A leucine on a target loop, flanked by threonine and glycine, lies where two heavy-chain loops of the starting antibody Fv meet. The target is a lipoyl-binding domain-containing protein from Rhodoblastus sphagnicola.

Target sequence: MAGAGDEVAPLAGSVQSVDVTLGQAVKAGDKIVTIEAMKMKTEVHAHGEGKVVAIAVKAGDSVDTGAVLLTLA

Starting Fv: VH: QVQLVQSGAEVKKPGASVKVSCKASGYTFKYYVMHWVRQAPGQGLEWMGTIMEFIGYTNYAQKFQGRVSMTRDTSTSTVYMELSSLRYEDTAVYYCARSDVRESSSGNLHLVDGIEYWGQGTLVTVSS VL: QSVLTQPASVSGSPGQSITISCTGTSSDIGYYDFVSWYQQHPGKAPKLMIYEVSKRPSGVSSRFSGSKSGNTASLTISGLQAEDEADYYCFSRVGSLTRVFGGGTKLTVL

The predicted pose of the binder on its target:
Amino acid sequence: MAGAGDEVAPLAGSVQSVDVTLGQAVKAGDKIVTIEAMKMKTEVHAHGEGKVVAIAVKAGDSVDTGAVLLTLA
Amino acid sequence: QVQLVQSGAEVKKPGASVKVSCKASGYTFKYYVMHWVRQAPGQGLEWMGTIMEFIGYTNYAQKFQGRVSMTRDTSTSTVYMELSSLRYEDTAVYYCARSDVRESSSGNLHLVDGIEYWGQGTLVTVSS
Amino acid sequence: QSVLTQPASVSGSPGQSITISCTGTSSDIGYYDFVSWYQQHPGKAPKLMIYEVSKRPSGVSSRFSGSKSGNTASLTISGLQAEDEADYYCFSRVGSLTRVFGGGTKLTVL
């Protein structure tokens, strides 16, 4: 499921927003997705860097821990 | 309407390379992803890879990694697929095909995963 | 071999409804909402009939509909017509960057 360049959900929850766009240059630490879980919004920050070449989720989606959110290359 | 016009049929020997062109007409290109898909005689459709034209990112199916190259010429609205080290099994019709990249209401770009526009196909025959 | 399994053939009579299945796994069909369906008449390029599981592009008859349940996507054709006789392919992401066609289904209208 997860591979090189994949950024994954650190926890299970509902995707609140996708905070980056296809083709966007991303650096480590940039906010990429916001997940709502347990009445709290959690910002997911990129671990890698590169351009967004795939987005696997949209606002409203449920995700499990480790679910691929997007791919940087 | 987007029209994709591909280069003409080719006959190649084993071990040669072929480069198929795909020119868009009728529209100024916006953001899109170009797929290459082939179909051997009597067989199903086979996805070969994509080029995200607006950033130049290429992504190839593992089967073709090392033998396929996809490139673009934005000045002529043309994308190319080159397949090297041809084998008899590479005899097929090769299609270019386009998926749109849309802008959401928030301004974010996303891929529409449907492949809406297809070229007419290019027959490549590999024979000795 | 495709990782997406379609029946090799289906048949129906004019006016009937038929369904073509496309079965994958929880890592592809069950994970992504990106399934699309293509109709191909002999000698012609494929035509997009359904995308993103259930959406119809402009110009595609409402007789064509799409759905999925679990790891199986379905294309349903109602009011079957002779012109619907063709090959049908499903297509989906099977990884974050990898995509695959199903093996195809020949629809015969009897």

All structures and binding outcomes here are computed, not measured. Numbering runs sequentially along each chain, not by an antibody scheme. That leucine is target L22, initially contacted by CDR-H2 and CDR-H3. Each variant is built from and compared with the reference, the best design so far.

The first variant combines heavy-chain F to G at position 54, heavy-chain G to I at position 107 and light-chain S to N at position 27. Heavy-chain F54 rests on target L22, while the other two graze target T21 and M1, respectively. Gain, loss or no change?

Prediction: Loss. The variant cannot be placed reliably on the target. Removing the ring may leave target L22 less covered, but the three effects cannot be separated.

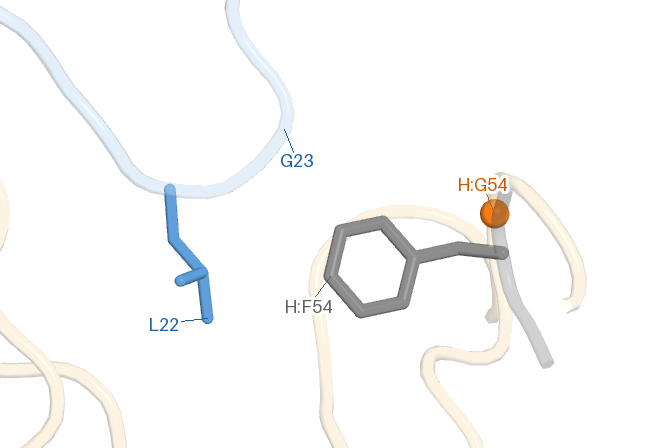
Heavy-chain F to G at position 54 near target L22 and G23, with the old side chain gray, the new orange and target residues blue. In every panel, a dashed line is a polar contact in that particular model; the text counts only contacts that most of the models share.

Heavy-chain Y57, in CDR-H2, lies against target strand residues V53 and A73. Does Y to L at position 57 weaken predicted binding?

Prediction: Yes, greatly, and the pose becomes uncertain. Leucine is hydrophobic too, but probably cannot span these two small side chains as a flat ring does.

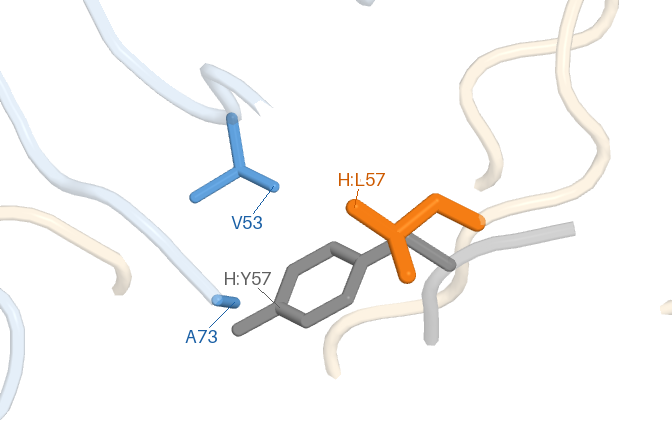
Heavy-chain Y to L at position 57, with target V53 and A73.

Heavy-chain F54 touches target L22, heavy-chain I55 meets target G23 and K51, and light-chain R93 hydrogen-bonds to the backbone of target I55. Is a variant with heavy-chain F to P at position 54, heavy-chain I to L at position 55 and light-chain R to D at position 93 expected to bind worse than the reference?

Prediction: Yes, far worse, with no dependable pose. Proline constrains the backbone and aspartate cannot donate arginine's hydrogen bond, though no single replacement can be blamed.

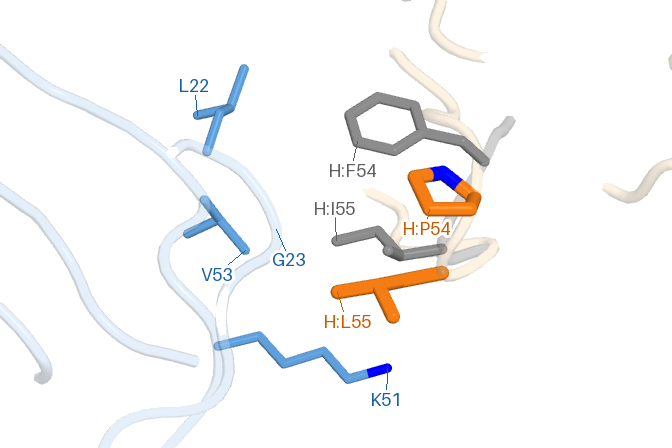
Heavy-chain F to P at position 54 and I to L at position 55, overlaid on the reference pose with target L22, G23, K51 and V53.

Heavy-chain I55 sits against target G23 and K51. With I to Y at position 55 alone, does the variant retain, exceed or fall short of the reference's predicted binding?

Prediction: It falls short, and its placement is unclear. A large ring may not fit where compact isoleucine approaches the target glycine.

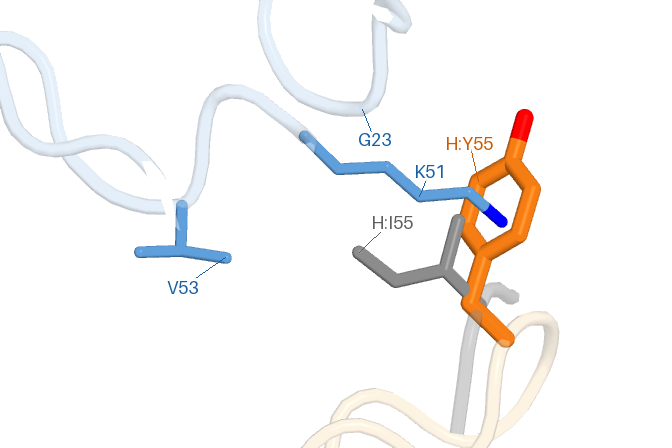
Heavy-chain I to Y at position 55, overlaid on the reference pose with target G23, K51 and V53.

Heavy-chain L109, in CDR-H3, hydrogen-bonds through its backbone to target T21 and L22. Is L to R at position 109 likely to improve, impair or maintain binding?

Prediction: Likely improves. Both bonds remain, and arginine adds another to the backbone of target L22. Its long side chain probably brings a donor within reach of an exposed carbonyl. This variant becomes the reference.

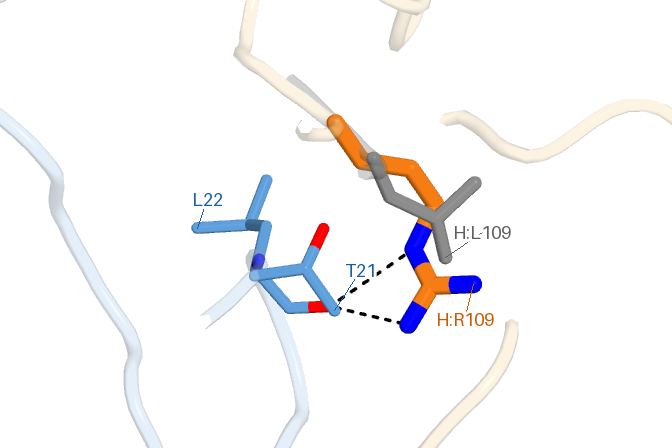
Heavy-chain L to R at position 109, with target T21 and L22.

Heavy-chain R109 bonds to target T21 and L22, heavy-chain H110 brushes target L22, and light-chain Y32 rests on target A56. Is a variant with heavy-chain R to K at position 109, heavy-chain H to Y at position 110 and light-chain Y to L at position 32 predicted to be the better binder?

Prediction: No, much worse, and no reliable pose emerges. Lysine keeps the charge without arginine's bonding geometry, but either other replacement could also be responsible.

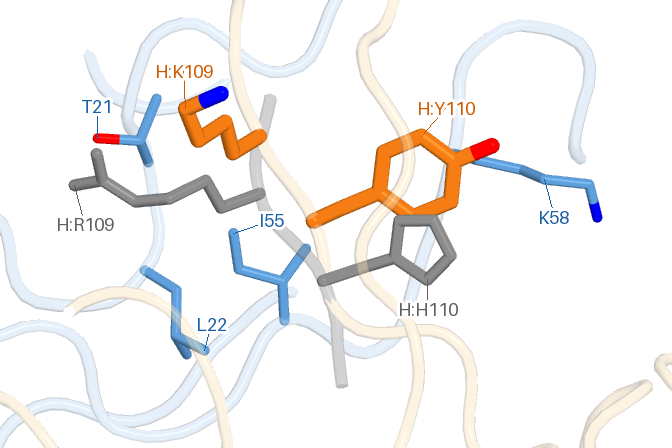
Heavy-chain R to K at position 109 and H to Y at position 110, with target T21, L22, I55 and K58.

Heavy-chain V101, in CDR-H3, leans on target L22. Gain, loss or no change from V to I at position 101?

Prediction: Gain. Isoleucine keeps the contact, and its extra carbon may fill the space more snugly. Heavy-chain M52 and F54 both leave target L22, with the phenylalanine now meeting target G23. The replacement is carried forward.

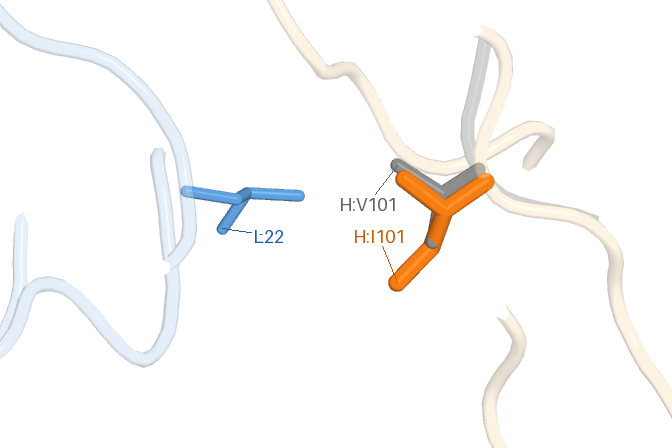
Heavy-chain V to I at position 101, with target L22.

Heavy-chain F29, in CDR-H1, has no lasting contact with the target. Does F to S at position 29 weaken predicted binding?

Prediction: Yes, severely, leaving the pose unresolved. This phenylalanine usually points into the antibody core, so a small polar substitute may loosen the loops it supports.

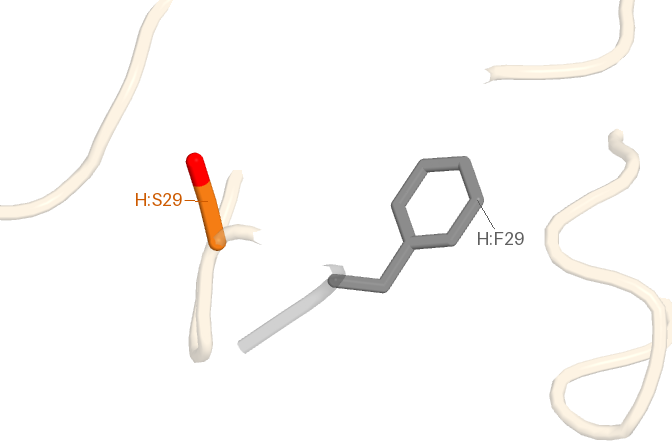
Heavy-chain F to S at position 29, overlaid on the reference pose, with no target residue close enough to draw.

Light-chain R93, in CDR-L3, hydrogen-bonds to the backbone of target I55. Is the variant with R to Y at position 93 expected to bind worse than the reference?

Prediction: Yes, far worse, with no trustworthy placement. Reaching that backbone plausibly takes a long, flexible donor, which neither tyrosine nor the earlier aspartate supplies.

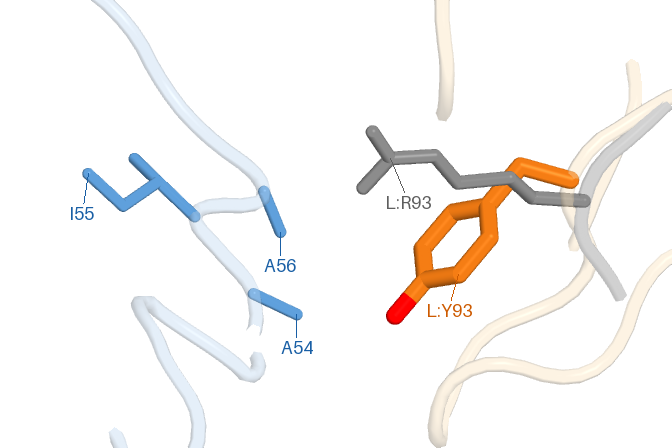
Light-chain R to Y at position 93, overlaid on the reference pose with target A54, I55 and A56.

In the reference, heavy-chain N108 and H110 only skim target T21 and L22, respectively, while light-chain S96 hydrogen-bonds to target D6 and T71. With heavy-chain N to Q at position 108, heavy-chain H to Q at position 110 and light-chain S to G at position 96, is predicted binding retained, exceeded or reduced?

Prediction: Exceeded, and all three are kept. Heavy-chain Q108 bonds to the backbone of target V20 and lies against target T21, perhaps thanks to its extra length. Heavy-chain Q110 and light-chain G96 touch the target only lightly, and the serine's bonds are gone. Heavy-chain F54 regains target L22, light-chain Y32 meets target A56, and light-chain Y31 switches its backbone partner from target V68 to D64. The credit belongs to the combination.

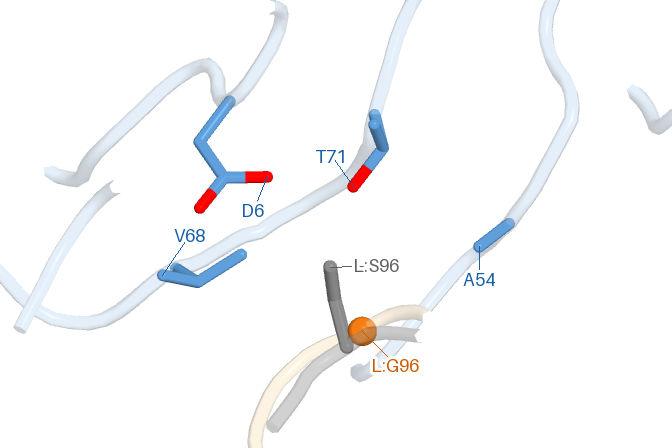
Light-chain S to G at position 96, with target D6, A54, V68 and T71.

Heavy-chain I115, near the base of CDR-H3, makes no consistent target contact. Is I to M at position 115 likely to improve, impair or maintain binding?

Prediction: Likely impairs, heavily. Methionine also stays clear of the target, but the pose moves. Heavy-chain F54 loses target L22, and heavy-chain Q108 loses target V20 and T21. The branched isoleucine may brace the loop.

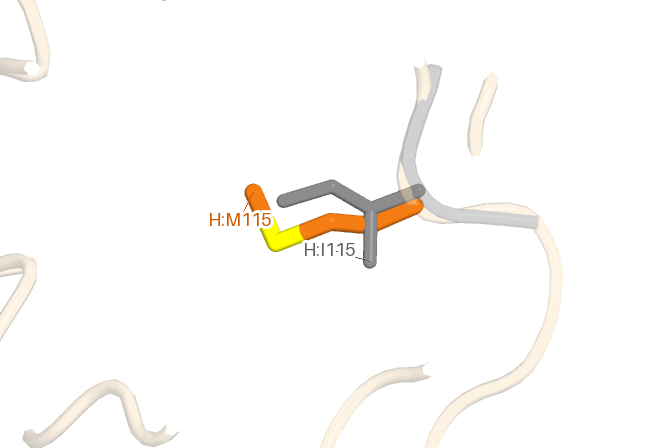
Heavy-chain I to M at position 115, with the old binder overlaid on the new pose and no target residue close enough to draw.

Light-chain V35, in CDR-L1, does not steadily touch the target. Is the variant with V to L at position 35 predicted to be the better binder?

Prediction: No, worse. Leucine makes no steady contact either, so the interface offers no explanation. Crowding beneath the loop is one possibility.

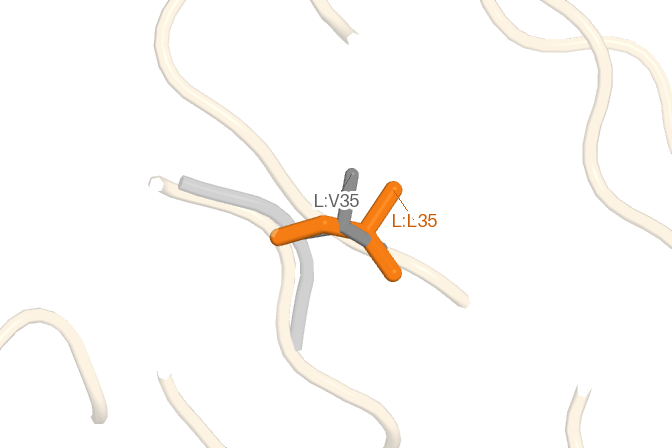
Light-chain V to L at position 35, with no target residue close enough to draw.

Heavy-chain F29, heavy-chain I115 and light-chain I29 all lack persistent target contacts. Gain, loss or no change from heavy-chain F to S at position 29, heavy-chain I to M at position 115 and light-chain I to V at position 29?

Prediction: A large loss. None gains a steady contact. Heavy-chain F54 leaves target L22, and light-chain Y31 and Y32 lose their bonds to the backbone of target D64 and V68. Both heavy-chain replacements already fare badly alone, so the light-chain valine's role is unknown.

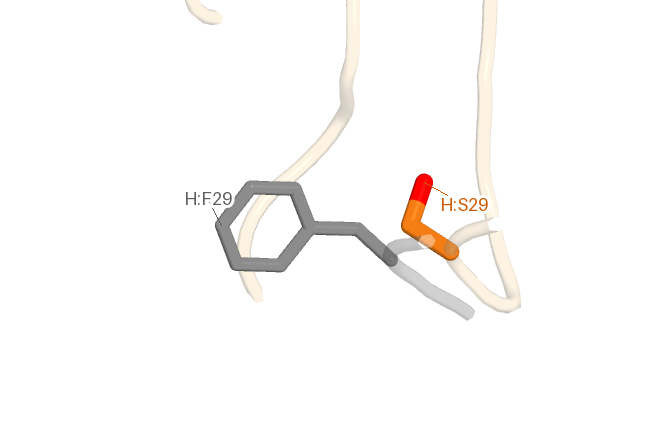
Heavy-chain F to S at position 29, with no target residue close enough to draw.

Heavy-chain G107, in CDR-H3, just grazes target T21. Does G to L at position 107 weaken predicted binding?

Prediction: Yes, sharply. Leucine touches just as lightly, so contacts do not explain it. The loop may need glycine's backbone freedom, which would also fit the earlier variant carrying isoleucine here.

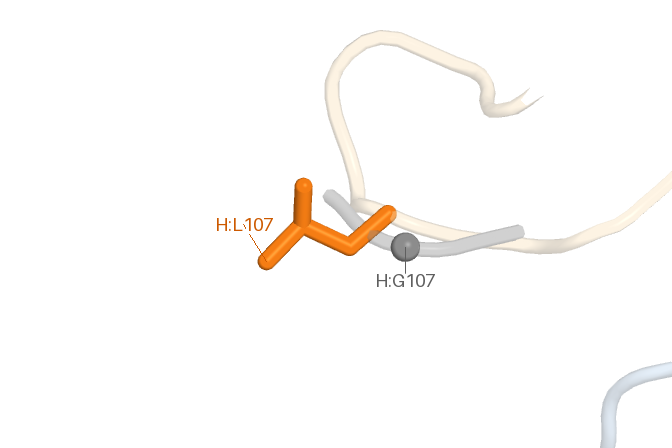
Heavy-chain G to L at position 107, with no target residue close enough to draw.

Heavy-chain Q108 bonds to the backbone of target V20 and rests on target T21. Is the variant with Q to E at position 108 expected to bind worse than the reference?

Prediction: Yes, much worse. Glutamate loses the bond and merely brushes target T21, while heavy-chain F54 and I55 lose target L22 and G23, respectively. The likely cause is that a carboxylate, though similar in size to an amide, cannot donate to a backbone carbonyl.

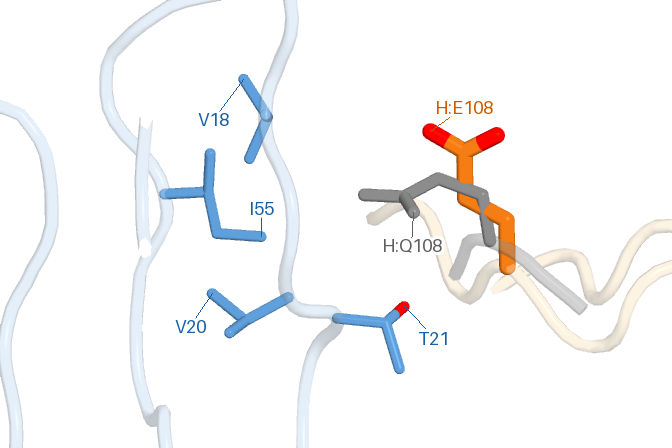
Heavy-chain Q to E at position 108, with target V18, V20, T21 and I55.

Heavy-chain R109 bonds through its backbone to target T21, and both presses on target L22 and bonds to its backbone. With R to Y at position 109, does the variant retain, exceed or fall short of the reference's predicted binding?

Prediction: It falls far short. Only the bond to target T21 survives, and heavy-chain I55 loses target K51. A rigid ring probably cannot follow arginine's path along the target loop.

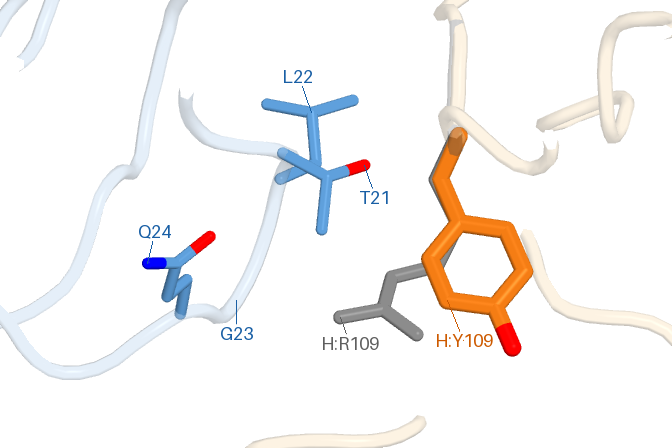
Heavy-chain R to Y at position 109, with target T21, L22, G23 and Q24.

The best design overall carries heavy-chain I101, Q108, R109 and Q110 with light-chain G96. It is predicted to bind far better than the start, with a confidently modelled interface.

Final Fv: VH: QVQLVQSGAEVKKPGASVKVSCKASGYTFKYYVMHWVRQAPGQGLEWMGTIMEFIGYTNYAQKFQGRVSMTRDTSTSTVYMELSSLRYEDTAVYYCARSDIRESSSGQRQLVDGIEYWGQGTLVTVSS VL: QSVLTQPASVSGSPGQSITISCTGTSSDIGYYDFVSWYQQHPGKAPKLMIYEVSKRPSGVSSRFSGSKSGNTASLTISGLQAEDEADYYCFSRVGGLTRVFGGGTKLTVL

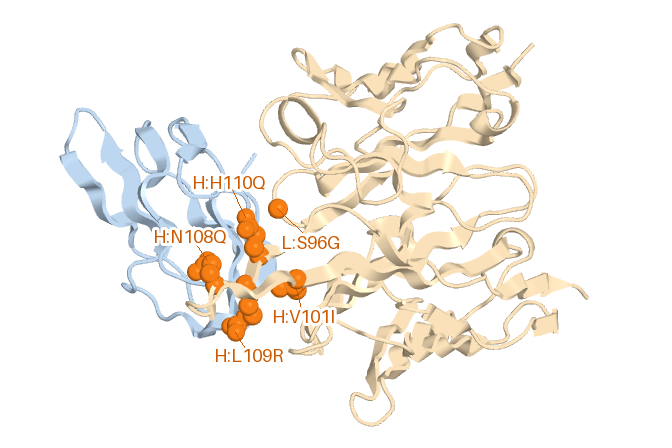
The final complex, with the target pale blue, the binder pale orange and side chains that differ from the start as orange spheres.

The predictions favor a binder that covers target L22 with hydrophobic side chains, here heavy-chain F54 and I101, and offers long hydrogen-bond donors to exposed backbone: heavy-chain Q108 to target V20, heavy-chain R109 to target L22, and light-chain R93 to target I55. They also favor compact heavy-chain I55 against target G23 and K51, and aromatic heavy-chain Y57 across target V53 and A73. Light-chain Y31, Y32 and F34 extend the modelled interface over target A56, D64, A67 and V68.

They disfavor an acid at heavy-chain position 108, leucine at heavy-chain position 57 or 107, and tyrosine at heavy-chain position 55 or 109 or light-chain position 93. They also favor keeping heavy-chain F29 and I115 and light-chain V35, which make no steady target contact but may hold the binding loops in shape.